The target, an ABM domain-containing protein: MSQSLESKTGTDGPVTVIKRYTVPADEADYFVEVYQENARIMSTQPGFLRSRLHRPLADAPEVRFVHIAEWTSGTALDKATGNPEWHASLQRMFDDPGLHITSEPASYRVVVELRPS

The starting binder, a nanobody: EVQLLESGGGEVQPGGSLRLSCAASGFTVSDAHDSWYRQAPGKQREWVSVIGSDGETYYAESVKGRFTISRDNAKNTLYLQMSSLRAEDTAVYYCAKLMDVFSPAFKFYWGQGTLVTVKP

This is the structural model for those sequences.
């Protein structure tokens, strides 16, 4: 079966958001608790497909979580990031005196995808 | 570096009007969700209004018909026109900017806040 390696441009197709969080190790469990409400809000938005929060296998004094979320389109993601309750939830997370986190979001489109044959 | 600076807060009598401004600097791209939030003493920060990257506007029910969000992309400035002000509108007002998801600067930026006091 032939496999397509084409990428498409100019079309508002599926996007992936990757957000890296840096969290002091002694705050990591609390961060996961607080993170879940913010993630729940996004999970209700049109075009949301899936998200996962990944914790490194190795121990470190700062835990570098990776959030990976999939959306049906950049337009859907953009509308979801305009949601005021999501904004408020995110602000509560960053204003929390028990959390000293940084985050680095970026958005991607899929250019190569392979599936089990 | 992106910076947001609110201005226009102050003291006003009930029924009065104020116009808040939020000047952005360090941006070279204007496509963003722009929003106003407020925090009253002893309360959590709450959203007030959003103007989406597509220009659509949204308002909290408590301010509909009294507040108007707008922006001037040429001046890189967000506005909140507040009218018919009430005691419960007393709060520190914050602007926020979320850059378009296709922008390399995709992240939240927050201002420092400006105090609005509606006198009893």
């Amino acid at each position: 079966m032939s496999q397509s390696l084409e990428s498409k441009t100019g079309t508002d197709g599926p996007v992936t958001v990757i957000k890296r969080y840096t969290v002091p190790a002694d705050e990591a469990d609390y961060f996961v608790e607080v993170y879940q409400e913010n993630a729940r809000i996004m999970s209700t938005q049109p075009g949301f497909l899936r998200s996962r929060l990944h914790r490194p296998l190795a121990d470190a004094p700062e835990v570098r979580f990776v959030h990976i979320a999939e959306w049906t389109s950049g337009t859907a993601l953009d509308k979801a990031t305009g949601n005021p309750e999501w904004h408020a939830s995110l602000q509560r997370m960053f204003d929390d005196p028990g959390l000293h986190i940084t985050s680095e979001p970026a958005s991607y489109r899929v250019v190569v995808e392979l599936r089990p044959s | 570096e992106v910076q947001l600076l609110e201005s226009g807060g102050g003291e006003v009598q009930p029924g009065g009007s104020l116009r808040l401004s939020c000047a952005a600097s360090g941006f070279t791209v204007s496509d963003a969700h722009d929003s106003w939030y407020r925090q009253a003493p002893g309360k959590q920060r709450e959203w007030v209004s959003v103007i989406g990257s597509d220009g659509e506007t949204y308002y909290a029910e408590s301010v509909k018909g009294r507040f108007t969000i707008s922006r001037d992309n040429a001046k890189n400035t967000l506005y909140l026109q507040m009218s018919s002000l009430r005691a419960e509108d007393t709060a520190v007002y914050y602007c926020a900017k979320l850059m378009d998801v296709f922008s390399p600067a995709f992240k939240f930026y927050w201002g420092q806040g400006t105090l609005v006091t509606v006198k009893p």

The site is a largely helical surface of the target. It offers charge at Asp78, Lys79 and Asp95, and rings at Pro84, Trp86 and His87, with a strand contributing Pro105 to Ser107. Numbering is sequential along each chain, not an antibody scheme. Every structure and every change in binding here is computed, not measured. The starting design, which has no reliable modelled pose, is the first incumbent, and each variant is built on the incumbent of the moment.

Once glycine 52 to glutamine and serine 53 to arginine are in the binder, predicted affinity is higher. A defined pose appears, with CDR2 against the helical face. Gln52 hydrogen-bonds to target Lys79 and the Gly82 backbone, while Arg53 forms a salt bridge with target Asp78. The longer side chains probably supply reach that glycine and serine lack. Both are carried forward.

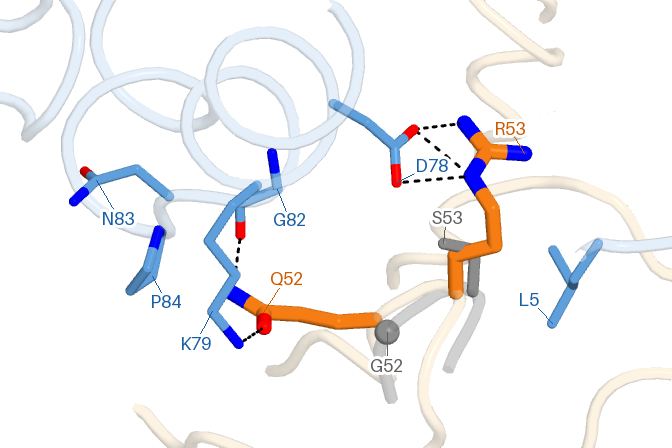
Glycine 52 to glutamine and serine 53 to arginine near Asp78, Lys79 and Gly82, with old side chains gray, new ones orange and target residues blue. Only one of the repeated predictions is pictured each time, with dashes for its possible hydrogen bonds; the text counts only contacts that most of the models share.

Judged against the incumbent, the variant with serine 35 to leucine, aspartate 100 to tryptophan and valine 101 to leucine has about the same predicted hold. Trp100 replaces a negative charge near target Asp78 with packing. However, Leu35 trades a hydrogen bond to target His87 for simple contact, and Leu101 loses a backbone bond to target Ser107. Gains and losses may cancel, and the incumbent stays.

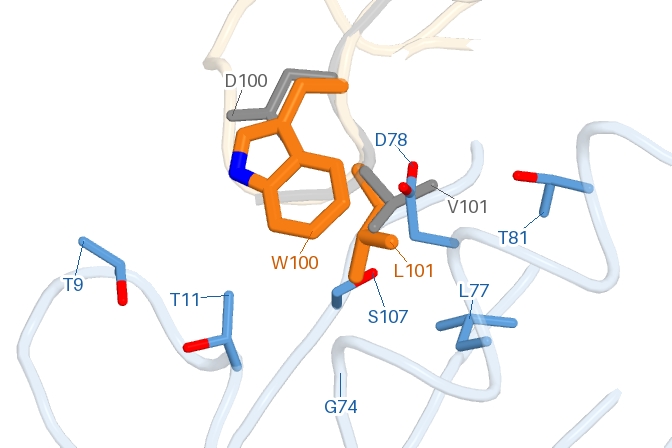
Aspartate 100 to tryptophan and valine 101 to leucine near target Thr11, Leu77 and Asp78.

Consider glutamine 52 to serine with tyrosine 58 to aspartate. The pair hurts predicted binding, and no reliable pose remains. Serine is probably too short for glutamine's hydrogen bonds, and aspartate is a poor replacement for a ring lying on target Pro84.

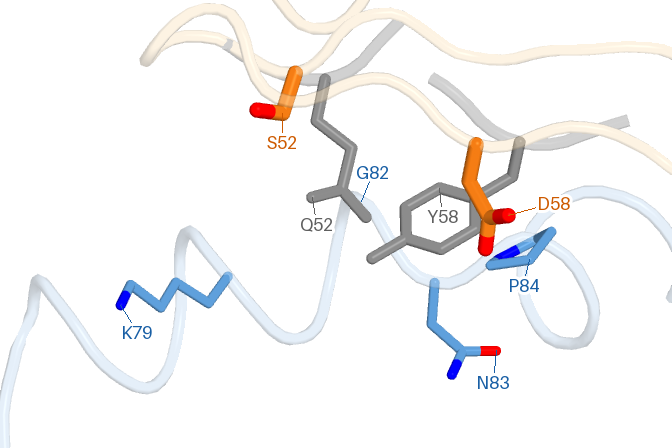
Glutamine 52 to serine and tyrosine 58 to aspartate near target Lys79, Gly82 and Pro84.

With arginine 53 to lysine, tyrosine 58 to phenylalanine and phenylalanine 106 to glutamate, affinity is expected to rise. Lys53 and Phe58 preserve their predecessors' contacts. In CDR3, Glu106 still meets target Pro105 and adds a salt bridge to Lys19 and a hydrogen bond to Ser103. The pose also shifts, so credit is hard to assign. All three substitutions are kept.

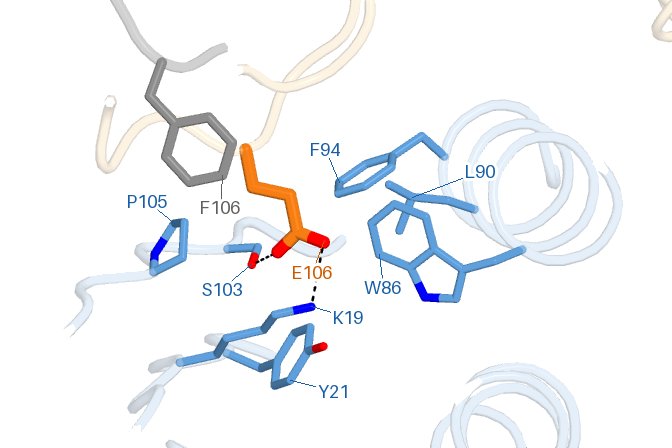
Phenylalanine 106 to glutamate near target Lys19, Ser103 and Pro105, with the old binder overlaid on the new pose.

Against this incumbent, lysine 53 to arginine with glutamate 106 to methionine gives a looser predicted hold. Either base at position 53 pairs with target Asp78, but Met106 here touches only target Pro105. Giving up glutamate's polar bonds with no new packing at that position may explain the decline.

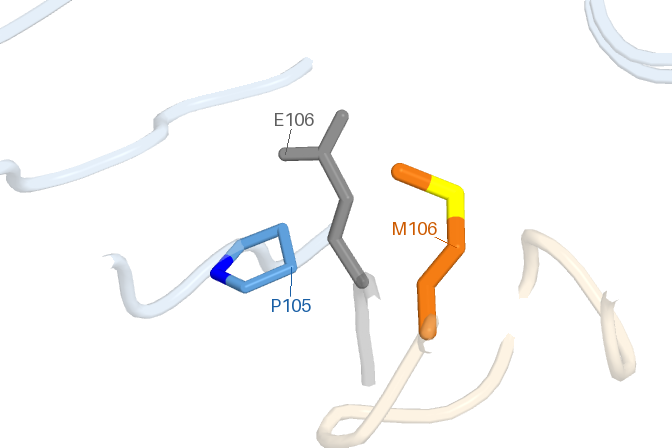
Glutamate 106 to methionine beside target Pro105, with the old binder overlaid on the new pose.

Take aspartate 34 to methionine, phenylalanine 58 to tyrosine and glutamate 106 to methionine. Together they greatly help predicted binding. Met106 now lies along the target strand from Pro105 to Ser107, and Tyr58 stays on target Pro84. In the binder's framework, Tyr37 gains a hydrogen bond to target His87, and Gln44 bonds to the backbone of target Asp95.

Position 34 has no steady target contact before or after, so any effect is presumably indirect, perhaps through the shape of CDR1. Met106 also appears in the preceding, weaker variant, which suggests that its value depends on context. All three substitutions pass to the new incumbent.

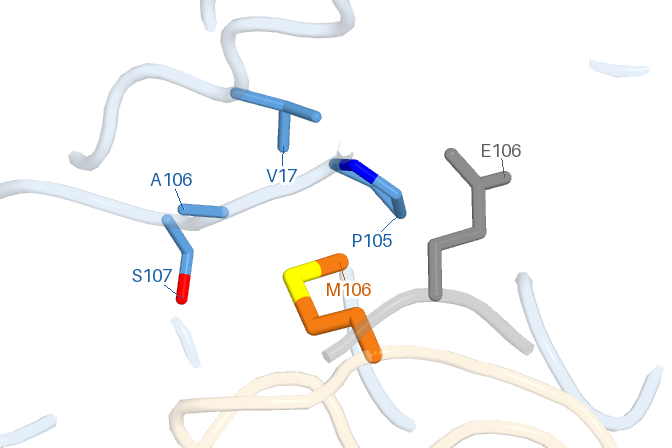
Glutamate 106 to methionine near target Pro105, Ala106 and Ser107, with the old binder overlaid on the new pose.

Once leucine 98 to phenylalanine, valine 101 to isoleucine and alanine 105 to glycine are in CDR3, computed affinity is far lower. Phe98 extends its contact from target His87 to Thr81 and Trp86, Ile101 keeps valine's partners, and Gly105 gains a backbone bond to target Pro105. Yet binder Gln44 and Trp47 lose contacts, so the loop may gain at the framework's expense.

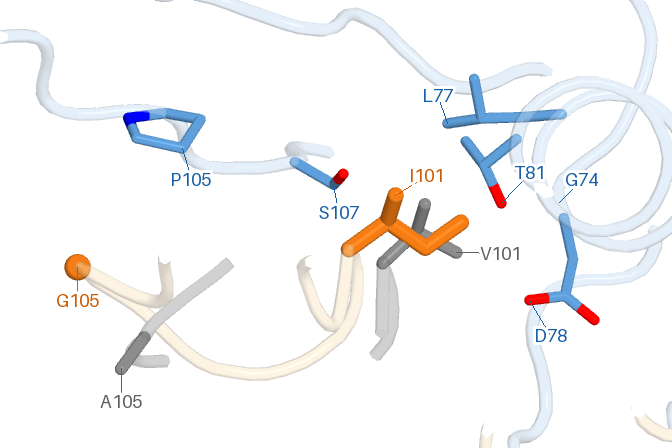
Valine 101 to isoleucine and alanine 105 to glycine near target Leu77, Asp78 and Pro105.

Relative to the incumbent, aspartate 54 to tyrosine with valine 101 to threonine has a much looser modelled hold. Tyr54 hydrogen-bonds to target Asp78 but forfeits the salt bridge with Lys79. Thr101 exchanges the backbone bond to target Ser107 for bonds to Asp78 and Thr81. These apparently do not repay the losses, which extend to binder Tyr37 and Gln44.

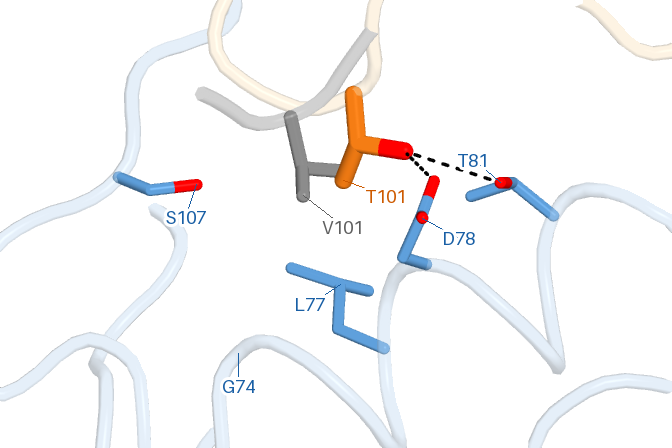
Valine 101 to threonine near target Asp78, Thr81 and Ser107.

Consider serine 35 to histidine with glutamine 52 to serine. Predicted binding suffers badly, and the pose becomes uncertain. Ser35 only grazes target His87, where a ring might crowd the interface, and Ser52 again probably falls short of target Lys79 and Gly82.

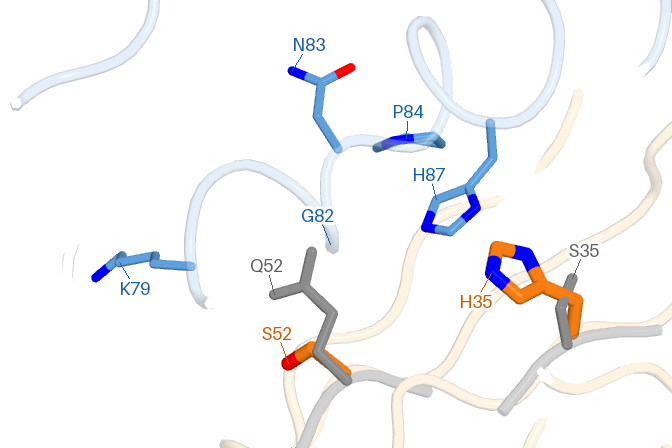
Serine 35 to histidine and glutamine 52 to serine near target Lys79, Gly82 and His87.

With tyrosine 58 to leucine and leucine 98 to tyrosine, expected affinity is far lower. Leu58 still touches target Pro84, and Tyr98 meets target Gly82 as well as His87. Binder Tyr37, however, loses its grip on His87, possibly because the larger residue at 98 disturbs the fit around that histidine.

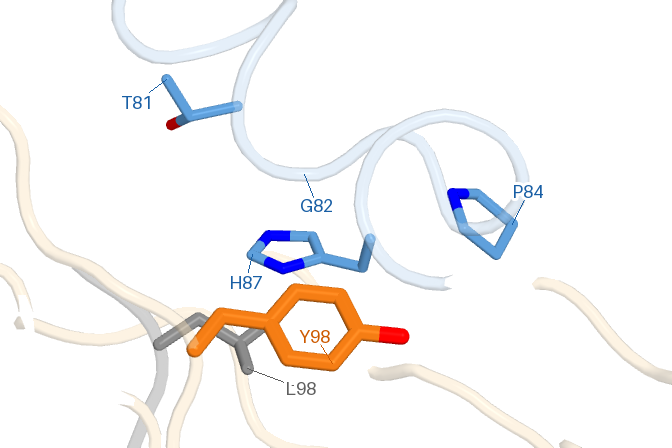
Leucine 98 to tyrosine near target Gly82 and His87.

Judged against the incumbent, histidine 33 to asparagine, aspartate 54 to glutamate and valine 101 to lysine give a far looser predicted hold. Without a dependable pose, the cause is unclear. His33 ordinarily bonds to the backbone of target Asp78, and Val101 rests against target Leu77, a nonpolar neighbour unlikely to suit lysine.

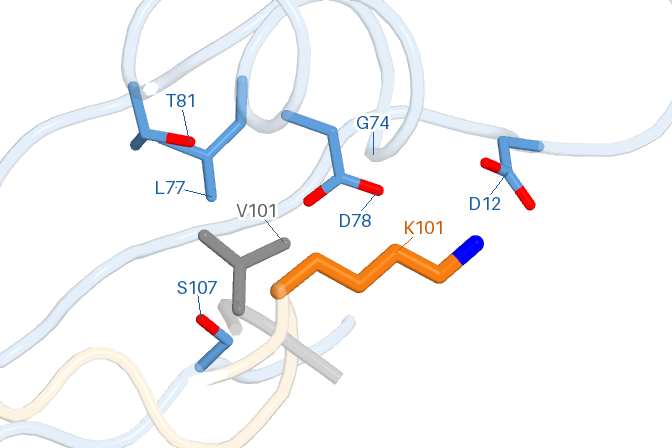
Valine 101 to lysine near target Leu77, Asp78 and Ser107.

Take glutamate 56 to lysine with tyrosine 58 to lysine. They sharply weaken modelled binding. Neither lysine finds a steady partner, so the salt bridge to target Lys79 and the packing on Pro84 both vanish. The reversed charge at 56 is probably repelled by Lys79.

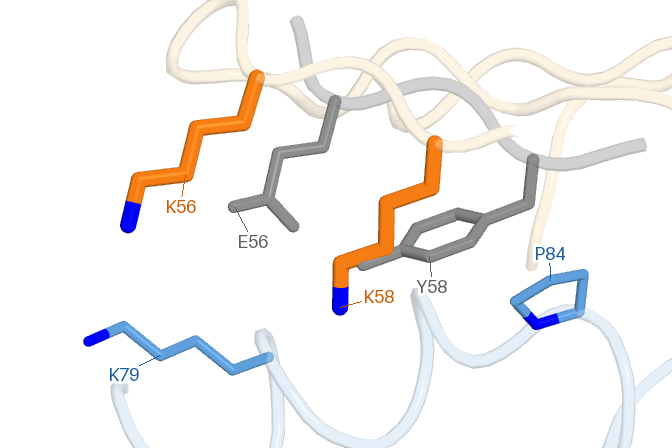
Glutamate 56 and tyrosine 58, each changed to lysine, near target Lys79 and Pro84.

Once glutamate 56 to tyrosine and methionine 99 to glutamine are present, predicted affinity is much lower. The pose shifts, and neither new residue engages steadily. Tyr56 lacks the charge to pair with target Lys79, and polar Gln99 seems a poor substitute for methionine against target Thr81 and Trp86.

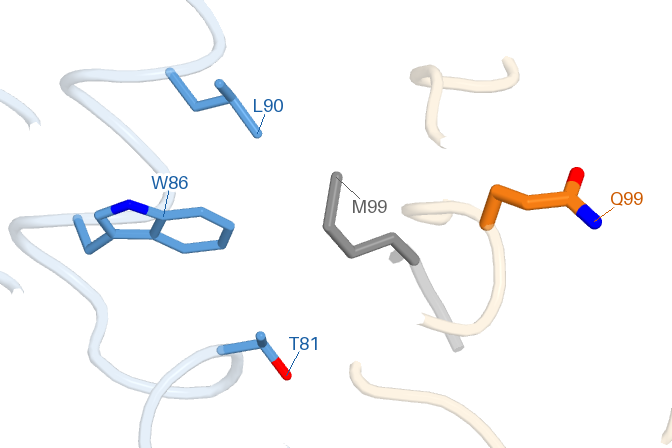
Methionine 99 to glutamine near target Thr81 and Trp86.

Beside the incumbent, tyrosine 58 to asparagine with leucine 98 to phenylalanine has a far looser computed hold. Asn58 remains on target Pro84, and Phe98 again adds target Thr81 and Trp86, but binder Tyr37 and Gln44 lose hydrogen bonds. An aromatic residue at 98 once more coincides with framework losses, though it is not tested alone.

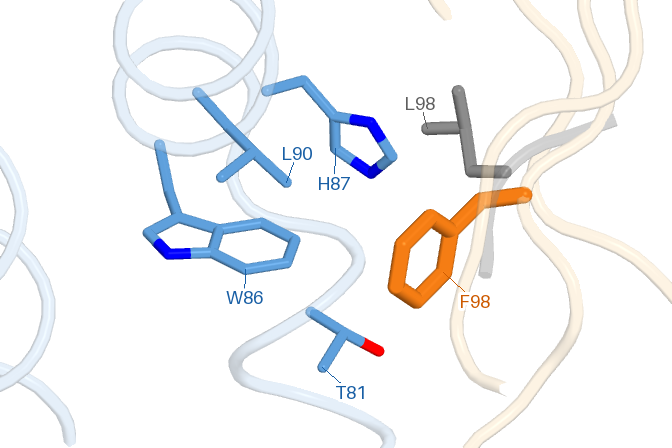
Leucine 98 to phenylalanine near target Thr81, Trp86 and His87.

Consider aspartate 54 to tyrosine, tyrosine 58 to alanine and phenylalanine 102 to asparagine. They greatly hurt predicted binding. In a shifted pose, Asn102 hydrogen-bonds to target Ser107 instead of covering Gly74 and Asp78. Position 54 loses its salt bridge, and Ala58 does not reach target Pro84. The new polar bonds appear insufficient to compensate.

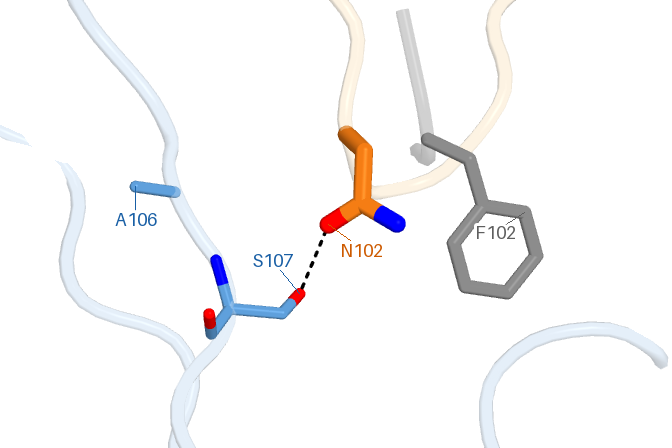
Phenylalanine 102 to asparagine near target Ala106 and Ser107, with the old binder overlaid on the new pose.

With serine 35 to threonine, valine 50 to isoleucine and leucine 98 to tyrosine, affinity is expected to fall steeply. Thr35 still only brushes target His87, while Ile50 and Tyr98 broaden their packing. Binder Tyr37 and Trp47 lose contacts with His87, which suggests that three enlarged side chains overcrowd it.

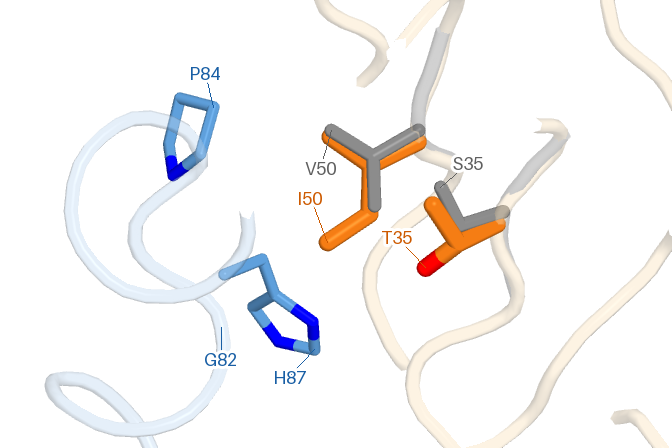
Valine 50 to isoleucine and serine 35 to threonine near target Pro84 and His87.

Against the incumbent, valine 50 to leucine, phenylalanine 102 to arginine and phenylalanine 108 to leucine give a much looser predicted hold. Leu50 moves from target His87 to Pro84, Arg102 leaves target Gly74 and Asp78 to graze Thr11, and Leu108 loses target His87 and Leu90. The missing aromatic surfaces are a plausible cost.

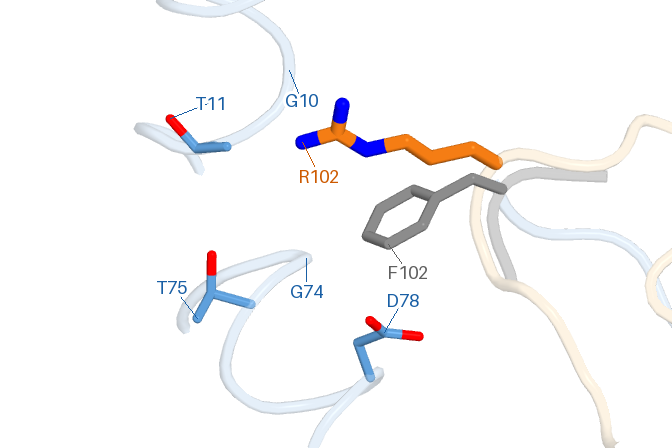
Phenylalanine 102 to arginine near target Thr11, Gly74 and Asp78.

Take histidine 33 to lysine, lysine 53 to arginine and glutamate 56 to glutamine. Predicted binding is far weaker, with no trustworthy pose to explain it. Adding a positive charge while removing an acidic partner of target Lys79 may upset the local charge balance.

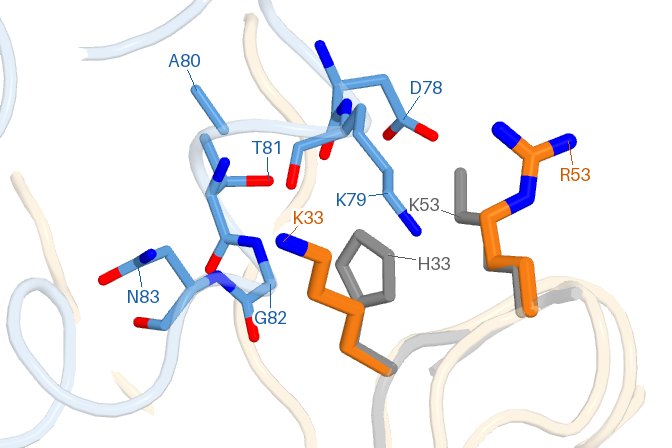
Histidine 33 to lysine and lysine 53 to arginine near target Asp78, Lys79 and Gly82, with the variant overlaid on the earlier pose.

The best design overall is thus the incumbent that differs from the start by Met34, Gln52, Lys53 and Met106. It is predicted to bind far better than the start, through a confidently modelled interface.

Its sequence: EVQLLESGGGEVQPGGSLRLSCAASGFTVSDAHMSWYRQAPGKQREWVSVIQKDGETYYAESVKGRFTISRDNAKNTLYLQMSSLRAEDTAVYYCAKLMDVFSPAMKFYWGQGTLVTVKP

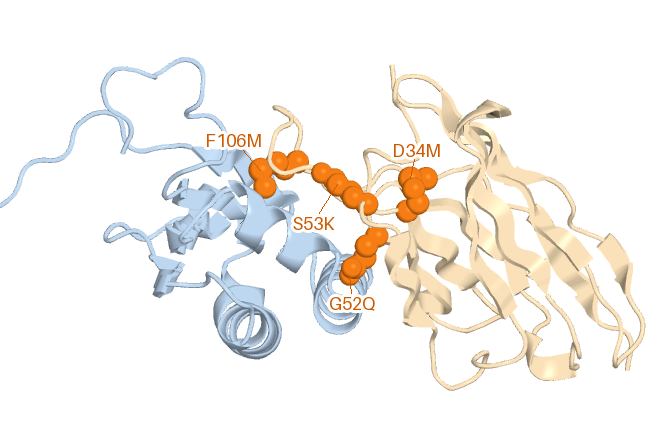
The final complex, with the target pale blue, the binder pale orange and side chains that differ from the start as orange spheres.

Because substitutions come in groups, preferences at single positions are inferences. The predictions favor a CDR2 that complements the target's charges: Lys53 for target Asp78, and Asp54, Glu56 and hydrogen-bonding Gln52 for target Lys79, with a ring at 58 on target Pro84. In CDR3 they favor nonpolar packing, with Met99 on target Trp86, Val101 on Leu77, Phe102 over Gly74 and Met106 along the strand. Target His87 is best enclosed by binder Tyr37, Trp47, Val50, Leu98 and Phe108.

They disfavor removing the CDR2 acids, shortening Gln52, replacing His33, making positions 99, 101 or 102 polar, and placing an aromatic residue at 98. Extra loop contacts tend not to improve predicted binding when the framework loses its hold on target His87 and Asp95.